# Mutating a minibinder against a peroxiredoxin

The starting design was a 68-residue minibinder with three helices. Its target was a thioredoxin-dependent peroxiredoxin, an enzyme that reduces peroxides.

Target sequence: MGSSPQLGSTAPDFTLPGGALDGDTFERRDYTLSAARGRAVVLAFYPGDNTAVCTKQLCSYSSGMETFEGLDAQVWGISPQDVDSHESFARTHNLRMPLLADTGRELARTFGVAAPGIGVRRAVFLIDAEGVLRWKHVALLGATFQSLDTLAGHLSGIQTP

Starting binder: SEEMRLKEMFGREYLDGVRNGTLSKKRIAAKMREALGNDEKAFVAAANKYDDMMFPKVRAEEARLAAQ

Computed backbone of the complex, before any changes:
């Protein structure tokens, strides 16, 4: 497996299909990391739609979207399930962040979070407004996720000189 | 320290599981919870420290096995 990107380097660019629930409409589009310059992006890799830990994680982030917005940041969820699965997941749990489909797991491998026999490891990558990787965490056990408070703390740190 | 003891005990189990094809992440997590008195807050803190410390070791072992 390739290693994950190093802190302080420009995160690998990508374009993936996805969608985000806006009111009653699930708006489908392509998401390109380099098009998000000017705002911080938290990439949240998760193993699968509608699993218990993934649901708790993304519900927590969706309920706290105002905190991310106040820090001039956004969260993109990424998993191997397709956009139709992501729509169902978003509607079932009222998830409002973009959910991106990495169906071939190519992005997970590029970021070093695909593991043989278990698929995608739960991981977060904090990318600043200039596209630089500022913080990351890759879970081995997968029974926990990085809290909103932890992410907000790191995001606050990159906004100060 | 207690944190170092837990990492030593569960790190060996994880690596053995990878090597032998018997890895159960759920079982390791359950044992870690029990060792911490079923204190979920303590478990979350310990699991995060475990992940940070063990990830390079796990990746190295996976690479070693892939090269065999």
């Amino acid at each position: 497996m390739g290693s994950s990107p190093q802190l302080g380097s420009t995160a690998p660019d990508f374009t993936l299909p996805g969608g985000a629930l806006d009111g009653d409409t699930f708006e489908r589009r392509d998401y390109t990391l380099s098009a998000a310059r000017g705002r911080a992006v938290v990439l949240a890799f998760y193993p699968g739609d509608n699993t218990a830990v993934c649901t708790k994680q993304l519900c927590s982030y969706s309920s706290g979207m105002e905190t991310f917005e106040g820090l001039d940041a956004q969260v993109w969820g990424i998993s191997p399930q397709d956009v139709d699965s992501h729509e169902s997941f978003a509607r079932t749990h009222n998830l409002r962040m973009p959910l991106l489909a990495d169906t071939g797991r190519e992005l997970a491998r590029t970021f070093g979070v695909a593991a043989p026999g278990i698929g995608v490891r739960r991981a977060v990558f904090l990318i600043d407004a200039e596209g630089v990787l500022r913080w990351k965490h890759v879970a081995l056990l997968g029974a926990t996720f990085q809290s909103l408070d932890t992410l907000a703390g790191h995001l606050s740190g990159i906004q100060t000189p | 320290s207690e944190e170092m003891r837990l990492k030593e005990m569960f790190g060996r189990e994880y690596l053995d599981g990878v090597r032998n094809g018997t890895l159960s992440k759920k079982r390791i997590a359950a044992k870690m919870r029990e060792a911490l008195g079923n204190d979920e807050k303590a478990f979350v803190a310990a699991a995060n420290k475990y992940d940070d410390m063990m990830f390079p070791k796990v990746r190295a072992e996976e690479a070693r096995l892939a090269a065999q």

The binder sat against a target strand and the loop following it. That loop's L140 and L141 formed a hydrophobic patch, surrounded by binder Y14 from helix 1, K25, I28 and M32 from helix 2, and Y50, F55 and V58 from helix 3. Helix 3 also supplied polar contacts: its D51 hydrogen-bonded to the target's L140 backbone, its N48 to target Q146 and its R59 to the target's G2 backbone, while its E62 formed a salt bridge with target R121.

Every outcome here is a prediction based on a computed structure, and nothing was measured. Each trial mutated the best binder so far, called the template, and was compared with it.

## Trial 1: Y14E/R59Y

Y14E/R59Y was predicted to be deleterious. Binder Y14 had rested on target L140 and L141, and binder R59 had reached the target's G2 backbone. The variant had no reliable placement, but a charged glutamate is plausibly a poor cover for leucines.

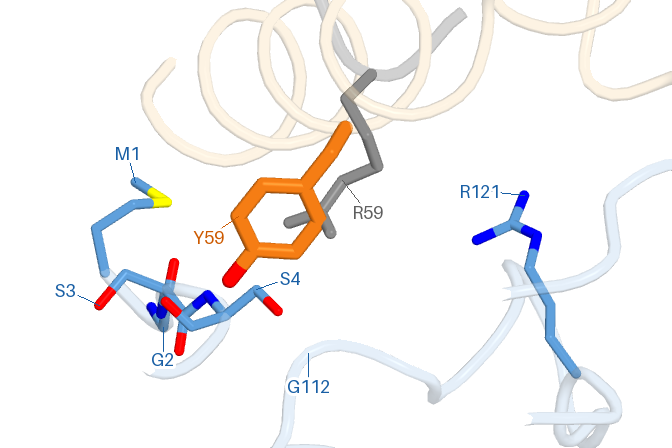
R59Y near target G2, S3, S4 and R121, with the old side chain gray, the new one orange and target residues blue. In every panel, a dashed line is a polar contact in that particular model; the text counts only contacts that most of the models share.

## Trial 2: A29Y/D52S

A29Y/D52S was predicted to be strongly harmful. Binder A29 had only grazed target A143, as binder D52 had target H137. No dependable binding mode emerged, perhaps because tyrosine was too bulky for the space between helix 2 and the target loop.

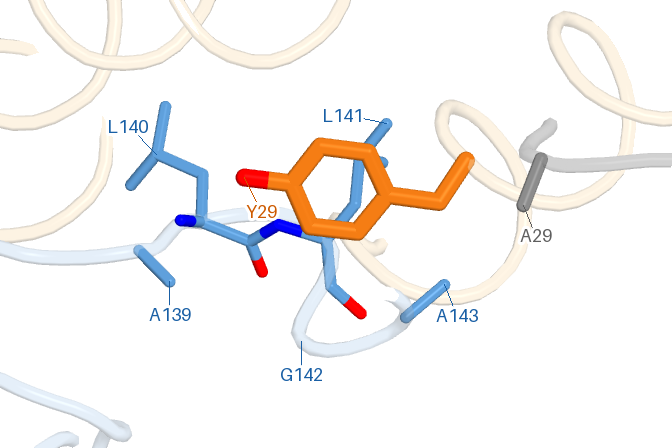
A29Y overlaid on the template's pose, beside target L141, G142 and A143.

## Trial 3: A47N/R59S

The prediction for A47N/R59S was strongly deleterious. Binder A47 had made little contact with target T144, and serine may have been too short to replace the backbone bond made by binder R59. The variant's position was uncertain, leaving the cause unresolved.

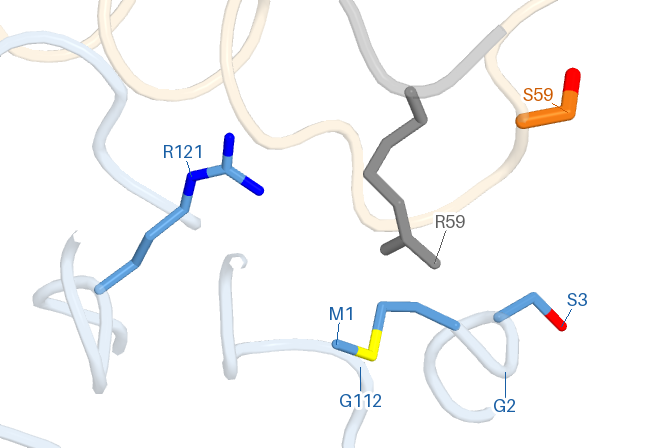
R59S on the template's pose, near target G2, S3 and G112.

## Trial 4: N48T/Y50L

Together, N48T/Y50L were predicted to be very harmful. Binder N48 had hydrogen-bonded to target Q146, and binder Y50 had leaned on target L141. Both replacements have less reach and may have fallen short, though the modeled complex was too uncertain to show this.

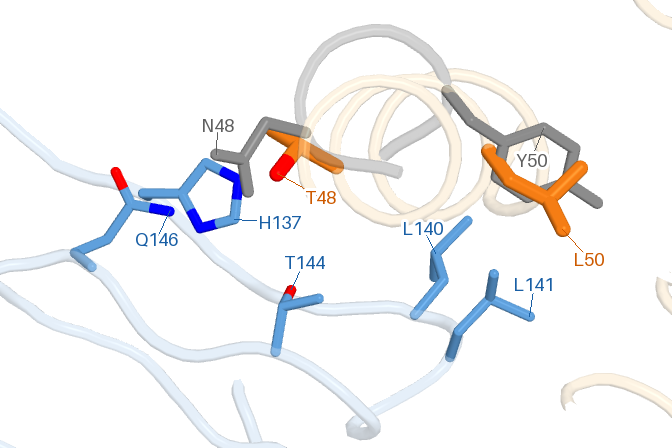
N48T/Y50L on the template's pose, with target L140, L141 and Q146.

## Trial 5: D51F/F55A

D51F/F55A was predicted to be highly deleterious. Phenylalanine cannot reproduce the hydrogen bond from binder D51 to the target's L140 backbone, and alanine lacks the ring that binder F55 had laid against target R121, V138 and L140. Either loss could explain why no convincing complex formed.

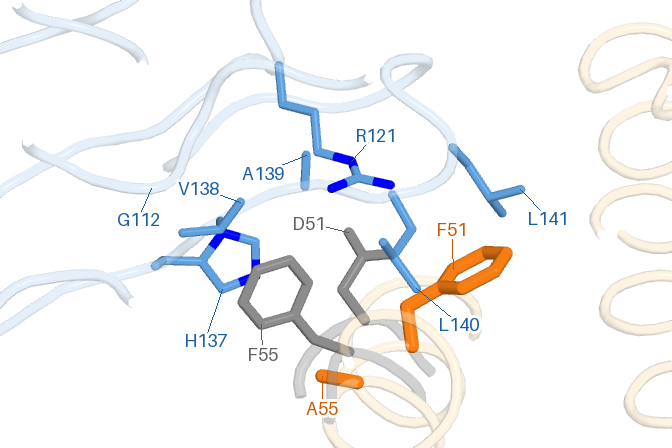
D51F/F55A on the template's pose, with target R121 and H137 through L141.

## Trial 6: N48A/D52L

A strongly harmful effect was predicted for N48A/D52L. Alanine removed the amide that had bonded to target Q146, while leucine put a nonpolar group at the interface edge near target H137. The lost bond is a plausible cause, but the variant could not be placed reliably.

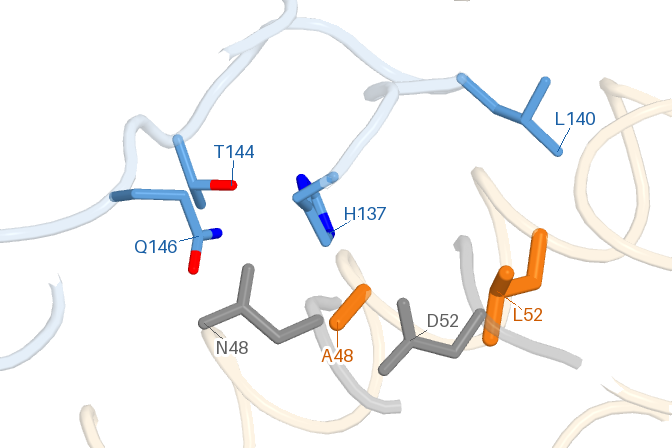
N48A/D52L on the template's pose, near target H137 and Q146.

## Trial 7: V44H/D51Y

V44H/D51Y was predicted to be severely deleterious. Binder V44 had touched target T144, and binder D51 had fitted against target H137, A139 and L140. No clear arrangement resulted, possibly because a tyrosine ring could not sit where the small carboxylate had met the backbone.

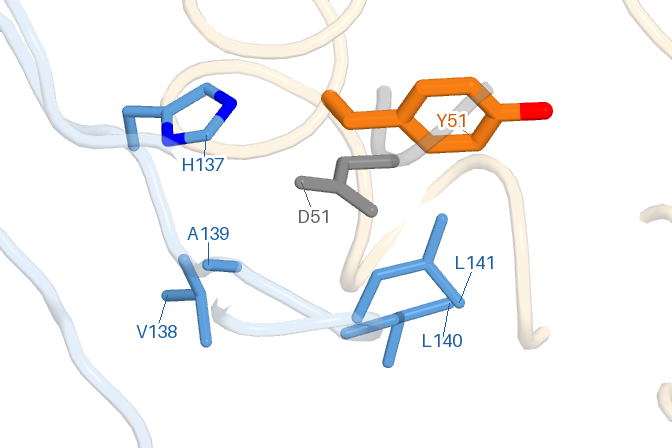
D51Y on the template's pose, against target H137 through L141.

## Trial 8: Y14L/A29W

For Y14L/A29W, the predicted effect was very harmful. The pair took an aromatic ring away from target L140 and L141 and added a larger one near target A143. Lost packing and crowding are both reasonable guesses, with no trustworthy structure to separate them.

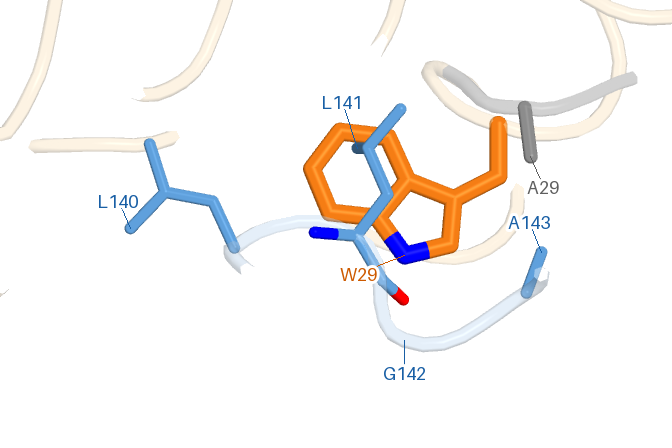
A29W on the template's pose, beside target L140 through A143.

## Trial 9: K25P/R59Q

K25P/R59Q was predicted to be strongly beneficial, and the variant became the template. Proline kept the lysine's contact with target L141, while glutamine traded the bond to target G2 for packing against target S3 and S4. Binder L23 also gained contact with target I118, and binder F55 with target S4. Proline may have steadied the start of helix 2, and glutamine may have better suited the target's polar N-terminal segment, but neither was tested alone.

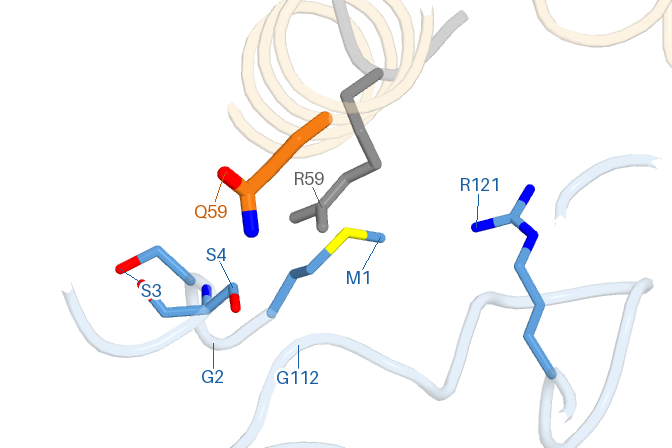
R59Q beside target G2, S3, S4 and G112.

## Trial 10: K7L/K57E

K7L/K57E was predicted to be helpful, and both mutations were carried forward. Neither position, in helices 1 and 3 respectively, touched the target consistently before or after. Binder Y50 gained contact with target L140, but direct contacts do not explain how the mutations helped.

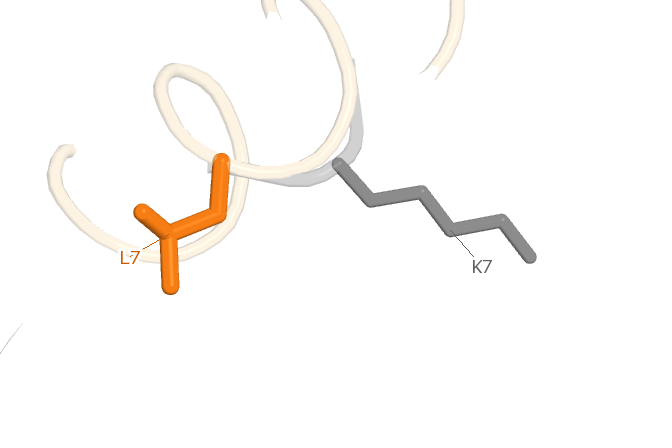
K7L with the old binder overlaid on the new pose, and no target residue close enough to draw.

## Trial 11: A29L/A47E

The prediction for A29L/A47E was neutral, so the template stayed. Leucine kept the contact that binder A29 now had with target L141 and added target A143. Glutamate hydrogen-bonded to the target backbone from G142 to T144, and to the T144 side chain. However, binder P25 lost target L141, and binder F43 lost target A143 and T144, so gains and losses may have cancelled.

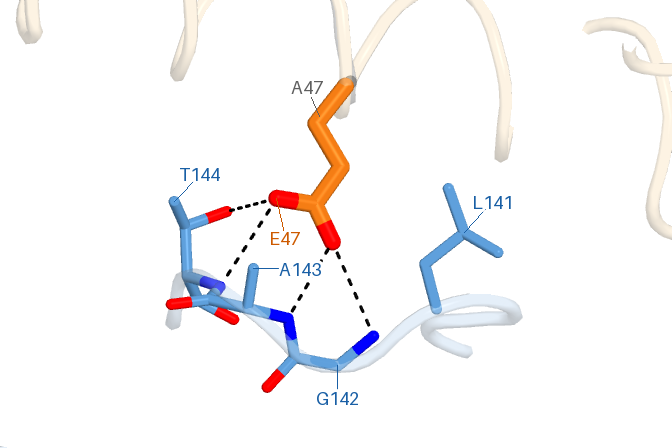
A47E beside target G142, A143 and T144.

## Trial 12: Y14W/D51W

Y14W/D51W was predicted to be strongly deleterious. In this template, binder Y14 hydrogen-bonded to target R121, binder D51 to target H137, and both to the target's L140 backbone. Bulky tryptophans probably could not preserve that network, and the variant found no well-defined position.

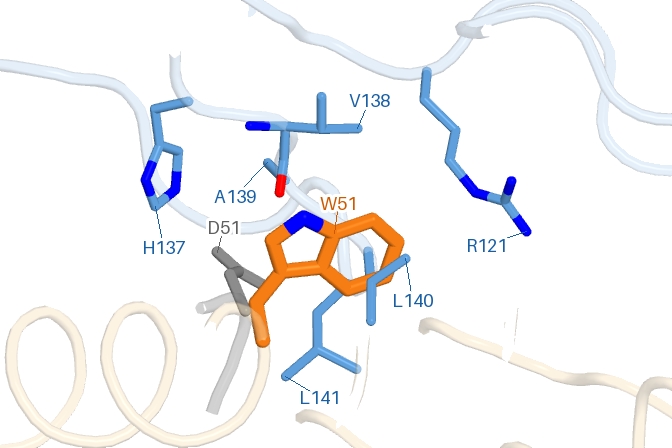
D51W on the template's pose, with target R121, H137 and L140.

## Trial 13: D51I/Q59M

D51I/Q59M was predicted to be very harmful. Binder Q59 only brushed the target's N-terminal segment and G112 in this template, whereas binder D51 held hydrogen bonds that isoleucine cannot make. That makes D51I the likelier cause, although no reliable complex supported the inference.

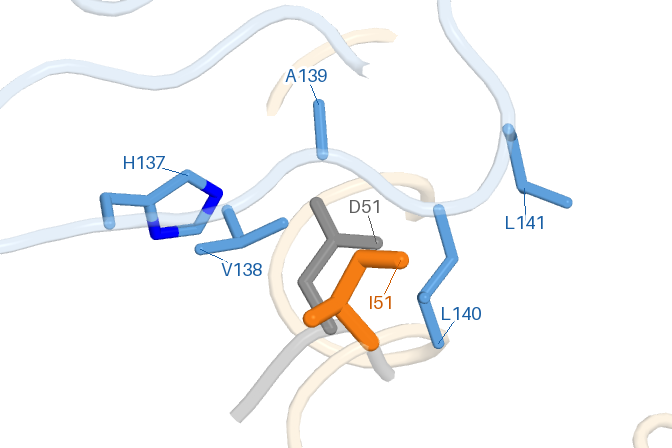
D51I on the template's pose, against target H137 through L141.

## Trial 14: N48Y/Y50A

A highly deleterious effect was predicted for N48Y/Y50A. The new tyrosine gave up target Q146, packed against target H137 and T144, and bonded to the target's F145 backbone. Alanine scarcely reached target L140, where binder Y50 had covered both leucines. Binder F55 gained target L140, but binder F43 and D51 lost target T144 and V138, respectively. The new contacts apparently could not repay the losses.

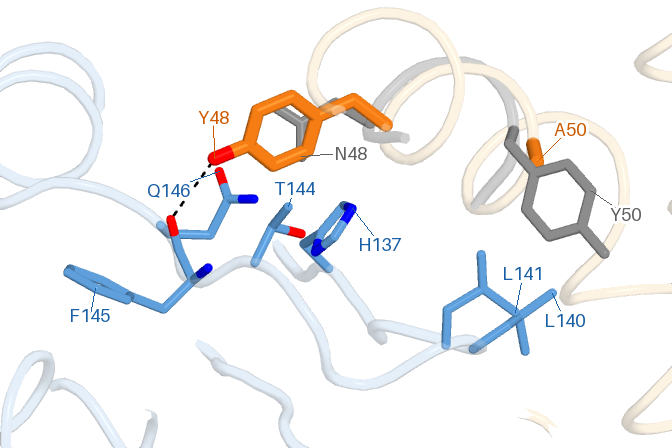
N48Y/Y50A with target H137, L140, L141, F145 and Q146.

## Trial 15: Y14F/F55A

Y14F/F55A was predicted to be harmful. Binder F14 still covered the target leucines but, lacking a hydroxyl, lost the bonds to target R121 and the L140 backbone. Binder position 55 switched from target V138 to L140, and binder Q59 gained a bond to the target's G112 backbone. Either the missing hydroxyl or the missing ring could have been responsible.

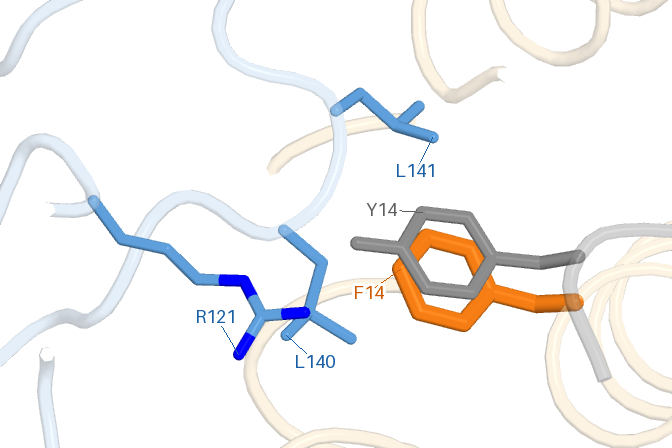
Y14F beside target R121, L140 and L141.

## Trial 16: P25M/M54V

The pair P25M/M54V was predicted to be severely deleterious. Binder P25 had nestled against target I118 and L141, while binder M54 had skimmed target L140. The variant's placement was doubtful. Losing proline's rigidity, or adding a valine that suits helices poorly, may have disturbed the binder's shape.

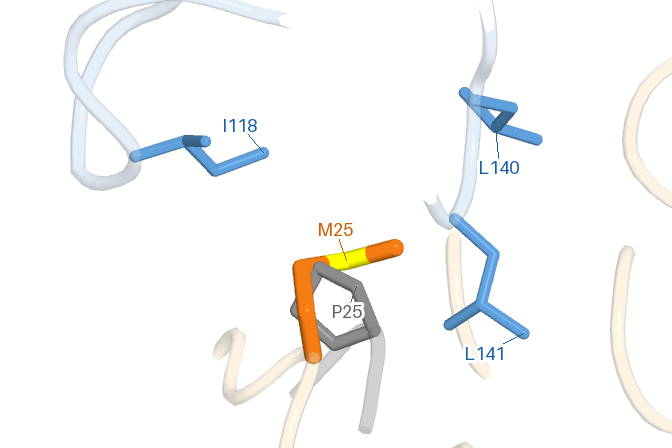
P25M near target I118, L140 and L141.

## Trial 17: D51A/V58L

D51A/V58L was predicted to be strongly harmful. Binder V58 had touched target L140, and binder D51 had bonded to that residue's backbone and to target H137. Even small alanine left no credible complex, suggesting that position 51 needed its carboxylate, although V58L may have contributed.

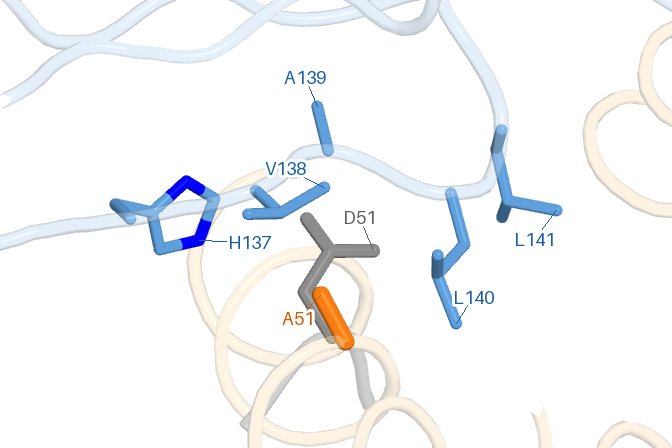
D51A beside target H137 through L141.

## Trial 18: A46F/Y50W

A46F/Y50W was predicted to be beneficial and became the template. Tryptophan kept the tyrosine's contacts with target L140 and L141, perhaps covering them more fully. Binder position 46 had no consistent target contact before or after, so any contribution was probably within the binder. The gain came despite binder P25 losing target I118.

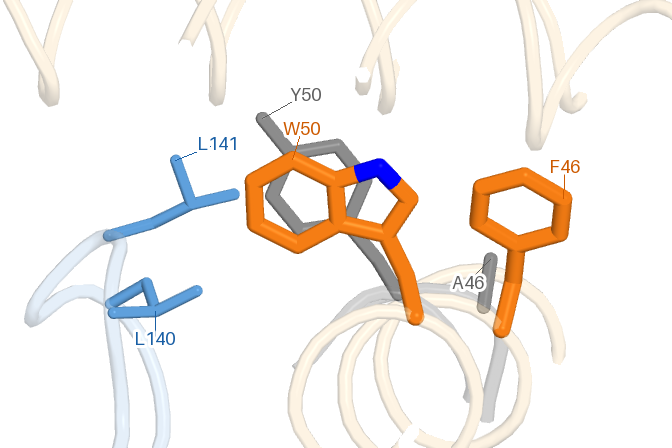
A46F/Y50W with target L140 and L141.

## Trial 19: W50F/F55Y

W50F/F55Y was predicted to be harmless but no better, and was not kept. Phenylalanine still covered both target leucines. Tyrosine kept target V138, exchanged target S4 for L140 and bonded to the target's G112 backbone, while binder P25 regained target I118. Both positions seemed to tolerate a different aromatic ring, though opposing effects could have cancelled.

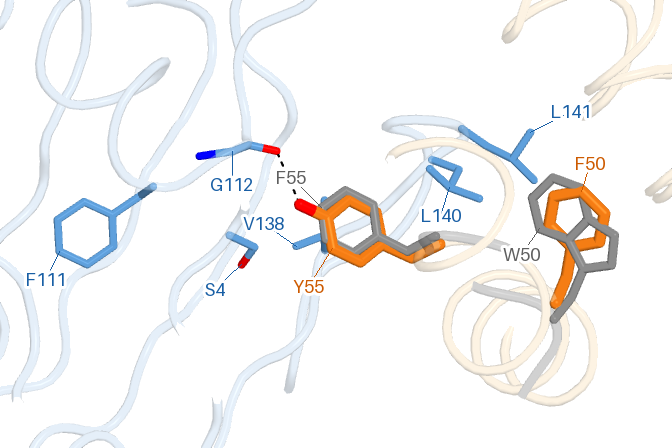
W50F/F55Y with target G112, V138, L140 and L141.

## What this target wants from a binder

The best design came from trial 18. It carried K7L/K25P/A46F/Y50W/K57E/R59Q, a combination predicted to be strongly beneficial relative to the start.

Final binder: SEEMRLLEMFGREYLDGVRNGTLSPKRIAAKMREALGNDEKAFVAFANKWDDMMFPEVQAEEARLAAQ

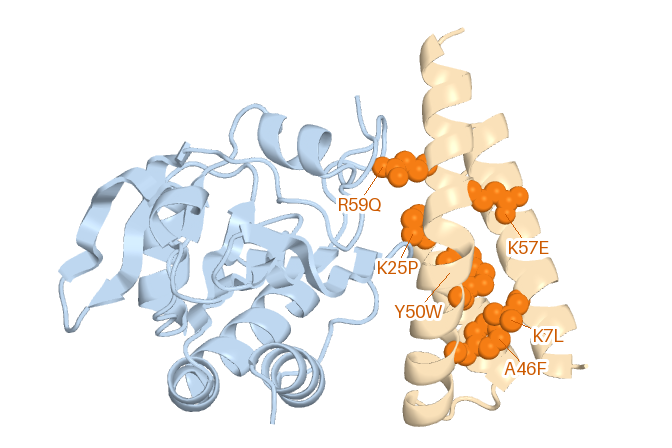
The final complex, with the target pale blue, the binder pale orange and side chains that differ from the start as orange spheres.

The predictions favor a hydrophobic cradle around target L140 and L141, built here from binder Y14, P25, I28, A29, M32, W50 and V58. Around it, binder L23 met target I118, binder F43 met target A143 and T144, and binder F55 met target S4 and V138. Aromatic side chains were preferred at binder positions 50 and 55, and proline at 25.

They also favor specific polar partners. Aspartate at binder position 51 bonded to target H137 and the L140 backbone, and every variant replacing it fared far worse. Tyrosine at binder position 14 combined packing with bonds to target R121 and the L140 backbone. At the edges, binder N48 paired with target Q146, binder Q59 with the backbone of target G2, S4 and G112, and binder E62 with target R121.

Because mutations came in pairs, these preferences remain inferences. The predictions argue against replacing binder D51, Y14 or N48, removing the rings at binder positions 50 and 55, or putting a large aromatic at 29. Extra hydrogen bonds were no guarantee of improvement, especially when existing packing was lost.